The starting design is a nanobody set against a DUF736 domain-containing protein from Pseudochrobactrum.

Target: MKNVTNFIKFESDNIETSTGEGRISTLTHDLEITVMPVTNPKSDKTPSHRIYAKSPAGFKIPVGGIWKNKSQQNKDYFSVTLKGIEFRANLGRFPEQDDESLQAIIEWD

Starting nanobody: QVQLVESGGGLVQVGGSLRLSCVVSGSVFNMDLMGWYRQAPGKRREMVADILSSGSAFYAGSVKGRFTISRDNAKKTSYLQMNNVKPEDTGVYYCRLLDGETYWGQGTQVTVSS

Backbone model:
């Protein structure tokens, strides 16, 4: 698939410790998001990042999280979930470029 | 329908300056991310600078402090100000727009001569 609508641009290639800005757009929601790393996450229960969006009145509202995980091949990957919305995704390579600070948000099947 | 046109490329002396422009035509939504990428002969296309619709700007380490990206949302234009250019800055510079889909310009050649 060549087209990607959902993304996070992180401040550096070390995404685990970086802030980011992006967009999550679905059939029912269109969210401009900010992503803030959590300092020293101690367990798998603590997200690596918290996700915020603006309310209609302009307030930053926590809307979800990003979690660092290990694959069966012991490789790191990041998953994305939103509160109160059926949305489950992973971060992945954005097509046609090698910039690690630009991440695609790829919904699960 | 959406088209990106780069201009401002050319020959520039080491230590000199050059300004690239990218004009977007056609119907757009938010122009979430505008950027500049470059490709030198025999190398992969690499990110040079990105700028979000919020105005937040990001740079490759190799150009930080020397290049400045900016955008004019009313004119649907991004700019890359290249100062203190080096031989390694030589390449084809591509404008990129993320606006629901990804769009690329045709590229403009920048050649840094001694």
């Amino acid at each position: 698939m060549k087209n990607v609508t959902n993304f996070i641009k992180f401040e550096s290639d070390n995404i685990e410790t970086s802030t980011g800005e992006g967009r999550i757009s679905t059939l029912t929601h269109d969210l401009e998001i900010t992503v803030m790393p959590v300092t020293n996450p101690k367990s798998d229960k603590t997200p690596s990042h918290r996700i915020y969006a603006k309310s209609p009145a302009g307030f930053k509202i926590p809307v979800g999280g990003i979690w660092k995980n290990k694959s069966q091949q012991n490789k790191d990957y990041f998953s994305v979930t939103l509160k109160g919305i059926e949305f489950r995704a992973n971060l992945g390579r954005f097509p046609e470029q090698d910039d690690e600070s630009l991440q695609a948000i790829i919904e699960w099947d | 329908q959406v088209q990106l046109v780069e201009s401002g490329g050319g020959l520039v002396q080491v230590g000199g300056s050059l300004r690239l422009s990218c004009v977007v035509s056609g119907s757009v939504f938010n122009m979430d991310l505008m950027g500049w990428y470059r490709q030198a002969p025999g190398k992969r296309r690499e990110m040079v600078a990105d700028i979000l619709s919020s105005g937040s700007a990001f740079y490759a380490g190799s150009v930080k402090g020397r290049f400045t990206i900016s955008r004019d949302n009313a004119k649907k234009t991004s700019y890359l100000q290249m100062n203190n250019v080096k031989p390694e800055d030589t390449g084809v510079y591509y404008c990129r727009l993320l606006d629901g889909e990804t769009y690329w310009g045709q590229g403009t050649q920048v050649t840094v001569s001694s």

Residues are numbered sequentially along each chain, not by an antibody scheme. All structures and changes in binding here are computed, and none has been measured.

The nanobody sits on the target's strands and neighboring loops. In CDR1, D32 lies against target F7 and forms a salt bridge with target R23. CDR2 covers target K9, E11 and E21, with D50 pairing with the lysine. In CDR3, L98 rests on target F7 and F94, while framework residues Y37, R44 and M47 meet target loop residues Q97, D98 and D99, respectively. Mutations always refer to the nanobody.

## Mutant 1: all three CDRs

What does N30→S/S56→R/L98→I/T102→Y do to the starting design? S56 hydrogen-bonds to target E21, and L98 contacts target F7 and F94. N30 only grazes target R23, as T102 does target F94.

Result: Predicted affinity increases, and this becomes the best design so far. S30 hydrogen-bonds to target R23, R56 forms salt bridges with target E11 and E21, and I98 adds target L102. Y102 spreads over target K2, V4, F94, P95 and E96, hydrogen-bonding to the last. Charge pairing and broader packing probably help, though no single mutation can be credited.

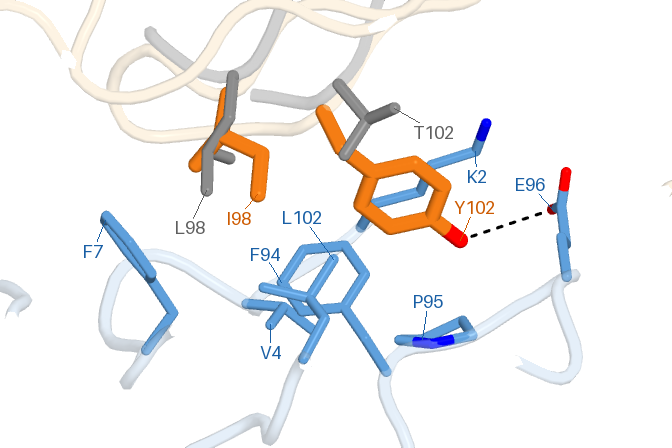
L98→I/T102→Y near target F7, F94, P95 and E96, with old side chains gray, new ones orange and target residues blue. The close-ups each come from a single predicted structure, whose polar contacts are dashed; only those that persist from model to model count as bonds in the text.

## Mutant 2: position 58

Can a branched aliphatic side chain replace a ring in F58→I? F58 lies against target K9.

Result: The predicted loss is large, and the model cannot place the nanobody reliably. The ring may cover the lysine's hydrocarbon stem better in this background, but no contacts are available to confirm that.

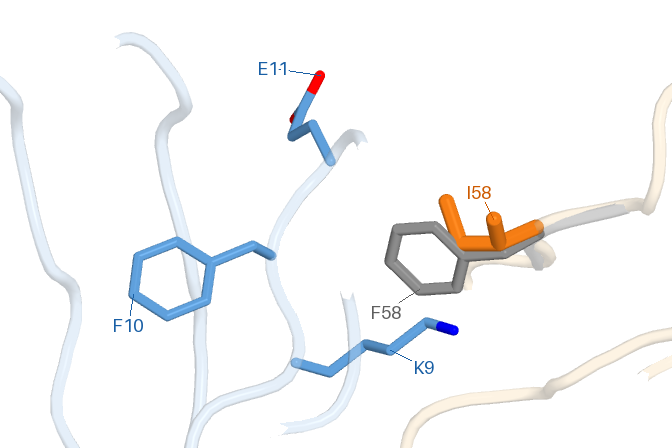
F58→I laid onto the earlier design's pose, beside target K9, F10 and E11.

## Mutant 3: position 33

How does L33→F fare? The leucine touches two hydrophobic target residues, F7 and L102.

Result: Predicted affinity falls sharply, with no dependable binding pose. A rigid ring may be too bulky for the space that leucine fills.

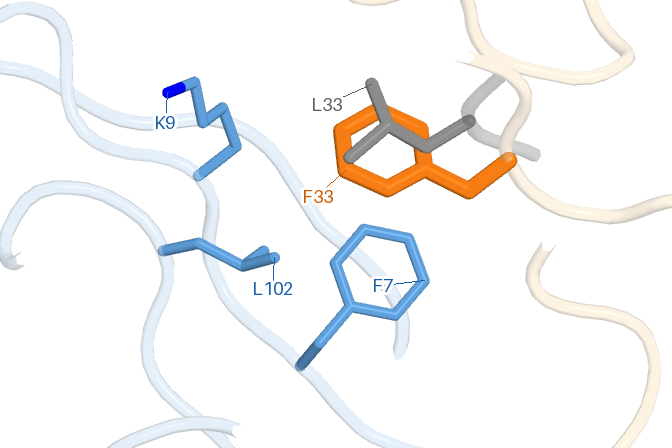
L33→F beside target F7, K9 and L102.

## Mutant 4: position 96

What follows from removing a charge with R96→L? This CDR3 arginine only brushes target L102.

Result: The mutation is computed to be favorable and is carried forward. L96 is just as marginal a contact, but nanobody R45 gains a backbone hydrogen bond with target D98 and W104 settles against target Q97, while L33 leaves target L102. The benefit may be indirect, with leucine letting the framework sit closer to the target loop.

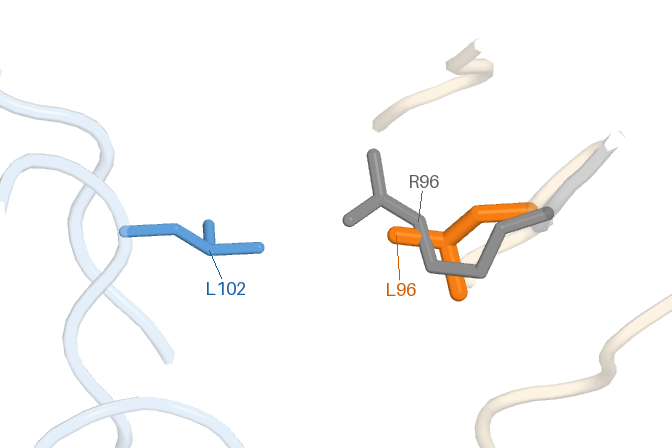
R96→L beside target L102.

## Mutant 5: CDR1 and CDR3

What is the effect of D32→N/I98→F/G100→D/Y102→F? D32 pairs with target R23, I98 contacts target F7, F94 and L102, G100 skims target T5, and Y102 hydrogen-bonds to target E96.

Result: The combination is expected to reduce affinity greatly, and no credible pose emerges. Crowding at position 98 and lost polar contacts are plausible causes that cannot be separated here.

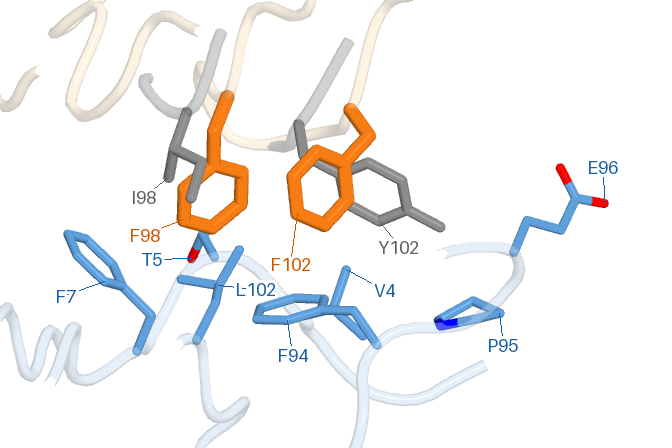
I98→F/Y102→F near target F7, F94, E96 and L102.

## Mutant 6: position 54

Does S54→G matter? In the best design so far, this serine hardly reaches target E21.

Result: Predicted affinity is essentially unchanged, and the mutation is not kept. G54 makes no steady target contact, suggesting that the serine contributes little.

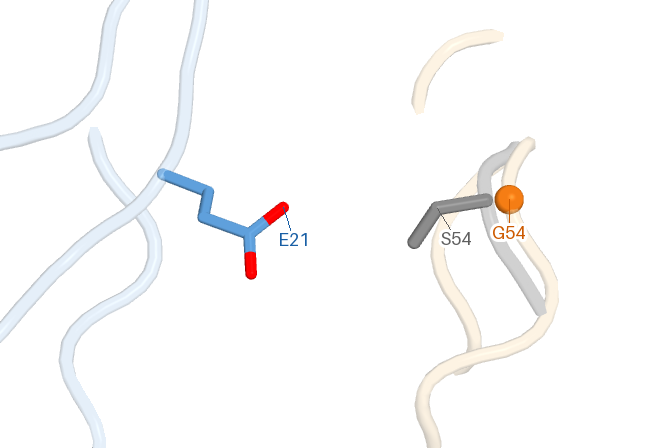
S54→G beside target E21.

## Mutant 7: position 58 again

How does F58→I behave with L96 in place? Here F58 touches both target K9 and E11.

Result: Predicted affinity holds about level, and F58 stays. I58 keeps both contacts. Nanobody L52 gains target K9 and S54 bonds to target E21, while R56 loses its salt bridge to that glutamate. The ring thus seems dispensable in this background, although the contacts do not explain the contrast with mutant 2.

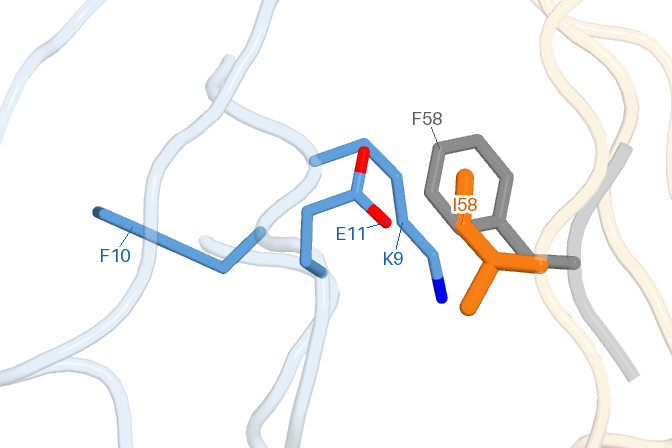
F58→I beside target K9, F10 and E11.

## Mutant 8: position 101

What happens when E101→N removes a negative charge? E101 makes only glancing contact with target N3 and T5.

Result: There is no clear predicted change, so E101 remains. N101 rests against target N3, apparently too peripheral a contact to matter.

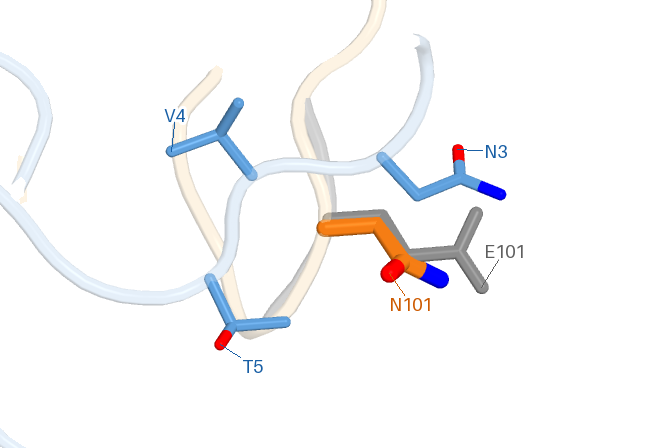
E101→N beside target N3, V4 and T5.

## Mutant 9: all three CDRs

How does S30→G/D50→E/L96→G/Y102→F compare? S30 and L96 lightly touch target R23 and L102, respectively. D50 packs and pairs with target K9, while Y102 covers target F94 and P95 and bonds to target E96.

Result: Predicted affinity is lower. Neither glycine holds a target contact, and E50 keeps the salt bridge without the packing. F102 retains only target F94. Losing the tyrosine's hydroxyl may contribute, as may the thinner packing.

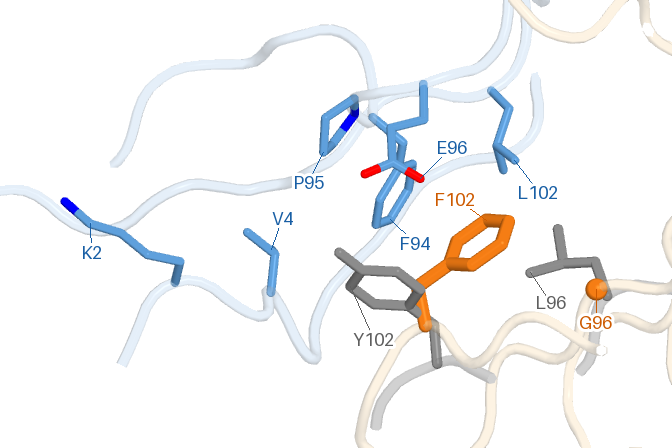
L96→G/Y102→F near target F94, P95, E96 and L102.

## Mutant 10: changes in size

What comes of S30→L/D32→G/F58→W/I98→V? S30 grazes target R23, D32 contacts target F7 and R23, F58 lies on target K9 and E11, and I98 meets target F7, F94 and L102.

Result: This set is computed to be strongly unfavorable, leaving the pose uncertain. Shrinking two residues around target F7 could leave a cavity, though the two enlarged residues might also interfere.

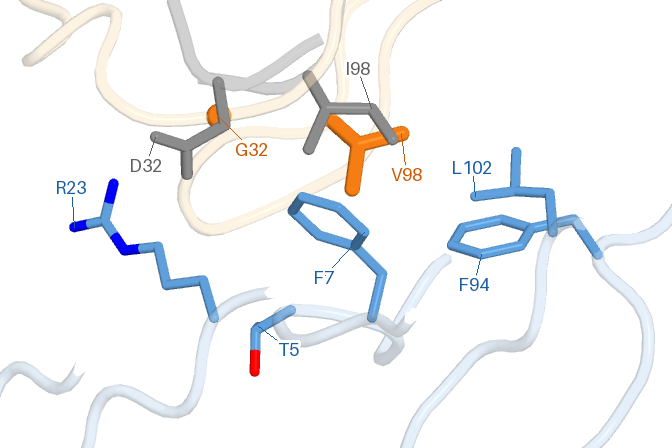
D32→G/I98→V near target F7, R23, F94 and L102.

## Mutant 11: position 32

What does the charge reversal D32→R do? The aspartate lies against target F7 and forms a salt bridge with target R23.

Result: Predicted affinity stays much the same, and D32 is retained. R32 keeps target F7 but loses the salt bridge. Elsewhere, nanobody L96 reaches target F94, I98 reaches target T5, and the backbone of nanobody D99 bonds to target R23. These contacts may compensate, or the bridge may be worth little.

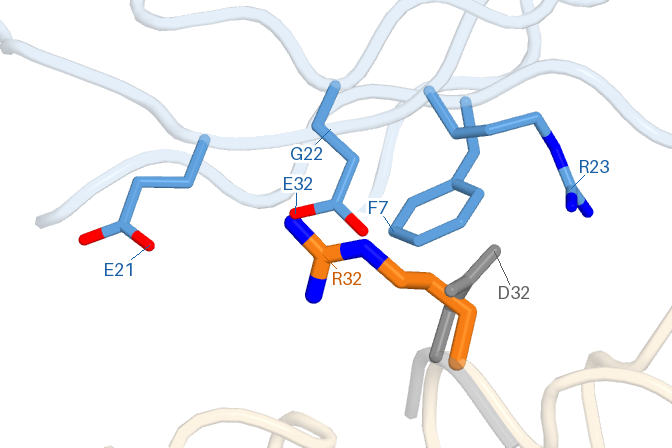
D32→R near target F7, E21, R23 and E32.

## Mutant 12: CDR2 and CDR3

Where does R56→T/L96→R/G100→D/Y102→M lead? R56 pairs with target E11 and E21, and Y102 engages target F94, P95 and E96. L96 and G100 sit at the fringes of target L102 and T5, respectively.

Result: Predicted affinity decreases. T56 loses both salt bridges, M102 keeps only target F94, and nanobody W104 lets go of target E96. D100 gains a backbone hydrogen bond with target T5, which seems insufficient to offset these losses and the reversal of the favorable R96→L.

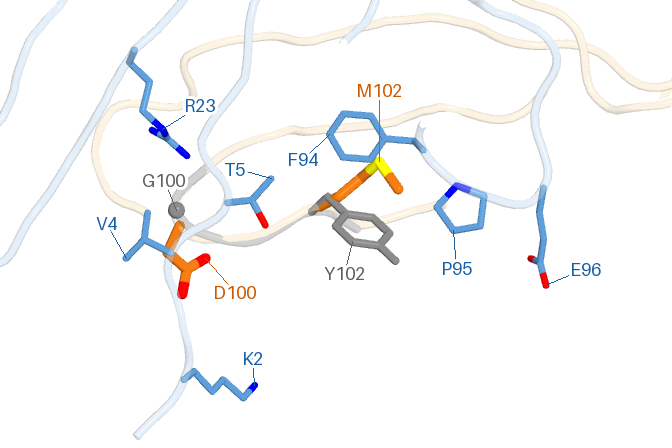
G100→D/Y102→M near target T5, F94, P95 and E96.

## Mutant 13: moving the aromatics

How is D32→E/D50→F/F58→G/G100→W received? D32 and D50 form salt bridges with target R23 and K9, respectively. F58 covers target K9 and E11, and G100 skims target T5.

Result: The model gives a large predicted loss. Both salt bridges disappear, nanobody E32 sits near the like-charged target E32, and G58 has no steady contact. W100 meets target V4 and bonds to target T5 through its backbone, but poorer charge matching and the missing side chain at 58 probably outweigh this.

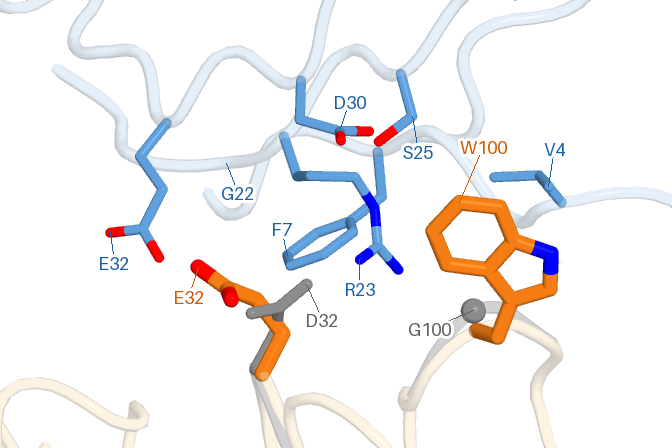
D32→E/G100→W near target V4, F7, R23 and E32.

## Mutant 14: position 52

What does a more flexible side chain bring in L52→M? L52 rests against target E21.

Result: The predicted effect is neutral, and L52 stays. M52 touches target F7 and K9 as well as E21. The extra reach may be offset by the cost of ordering a flexible chain.

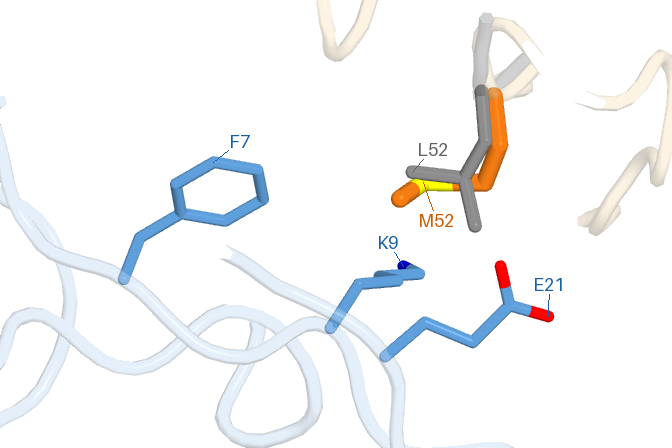
L52→M beside target F7, K9 and E21.

## Mutant 15: position 98

How does I98→Y suit the hydrophobic patch? I98 sits among target F7, F94 and L102.

Result: Predicted affinity is far lower, with no trustworthy pose. Tyrosine is probably too large for this site, which would also fit the outcome of the combination containing F98.

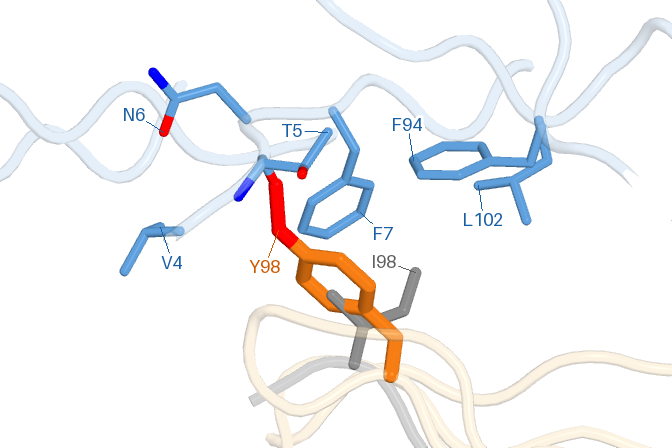
I98→Y near target F7, F94 and L102.

## Mutant 16: fewer charges

What does D32→L/L52→F/R56→T/Y102→M change? D32 pairs with target R23, L52 touches target E21, R56 pairs with target E11 and E21, and Y102 engages target F94, P95 and E96.

Result: Together these are expected to reduce affinity substantially. L32 and F52 both pack against target F7, and T56 hydrogen-bonds to target E21, but the salt bridges from 32 and 56 are gone. M102 holds only target F94, which I98 no longer touches. Added hydrophobic contact apparently cannot replace what is lost.

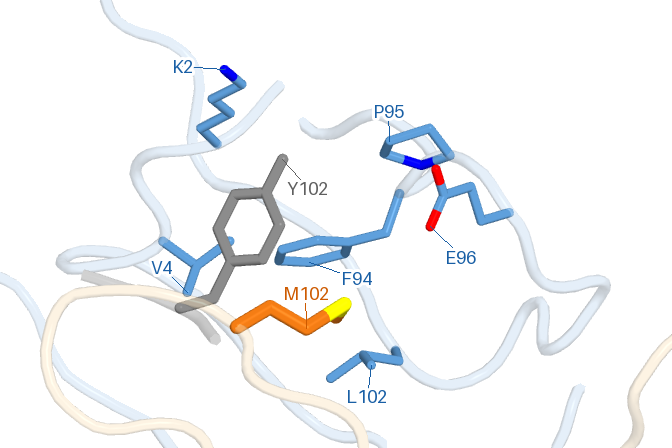
Y102→M near target F94, P95 and E96.

## Mutant 17: position 52 again

What about a polar ring, L52→H? The leucine's contact is with target E21.

Result: Predicted affinity drops steeply, and the model finds no convincing pose. Since methionine is tolerated, histidine's rigidity or polarity may be at fault.

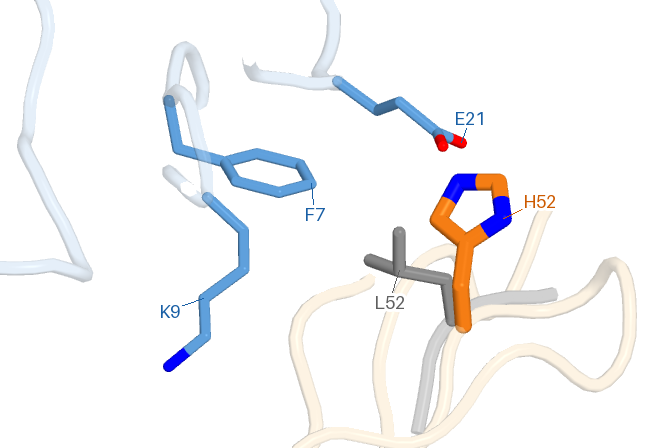
L52→H laid onto the earlier design's pose, beside target F7, K9 and E21.

## Mutant 18: position 100

What does adding a long, charged side chain with G100→R do? G100 scarcely touches target T5.

Result: This is a predicted gain, and the mutation is kept. R100 lies against target V4 and forms a backbone-to-backbone hydrogen bond with target T5. Nanobody I98 gains target T5, E101 gains target K2, and the backbone of nanobody D99 bonds to target R23. D100 and W100 made the same T5 bond in unfavorable combinations, so replacing glycine may steady the loop, with no clear role for arginine's charge.

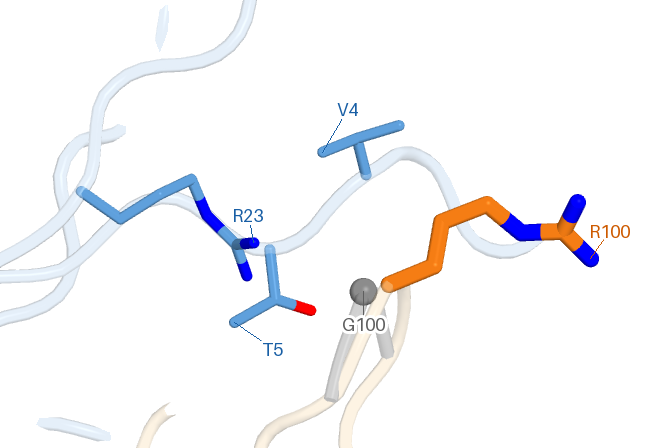
G100→R beside target V4, T5 and R23.

## What this target wants

Mutant 18 is the best design overall, carrying N30→S/S56→R/R96→L/L98→I/G100→R/T102→Y. Its predicted affinity is far higher than that of the starting design, and its interface is modelled with confidence.

Final nanobody: QVQLVESGGGLVQVGGSLRLSCVVSGSVFSMDLMGWYRQAPGKRREMVADILSSGRAFYAGSVKGRFTISRDNAKKTSYLQMNNVKPEDTGVYYCLLIDREYYWGQGTQVTVSS

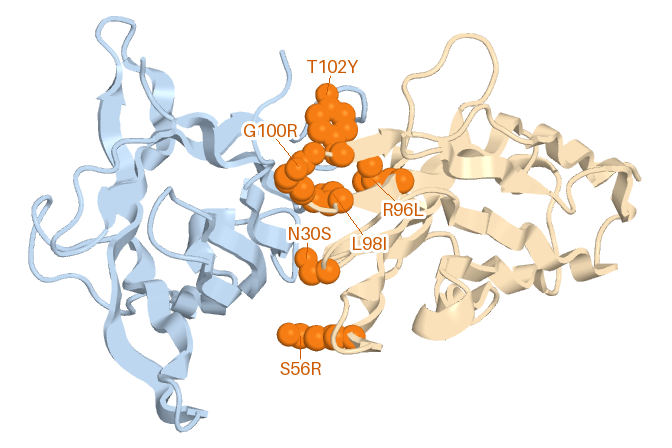
The final complex, with the target pale blue, the nanobody pale orange and side chains that differ from the start as orange spheres.

The predictions favor medium-sized aliphatic residues, L33 and I98, against the hydrophobic patch around target F7. They favor complementary charges beside it, with D50 facing target K9 and R56 facing target E11 and E21, and Y102 covering target F94 and P95 while bonding to E96. Support for these three positions comes only from combined mutations. Single mutations support leucine over arginine at 96 and arginine over glycine at 100, where the backbone pairs with target T5. Framework residues Y37, R44, R45, M47 and W104 hold the target loop from E96 to D99.

Positions 54 and 101 appear permissive, position 32 tolerates arginine, and position 52 accepts leucine or methionine. Phenylalanine is the safer choice at 58, where isoleucine's effect depends on the background. The predictions argue against aromatic rings at 33 and 98, histidine at 52, and stripping several polar contacts at once.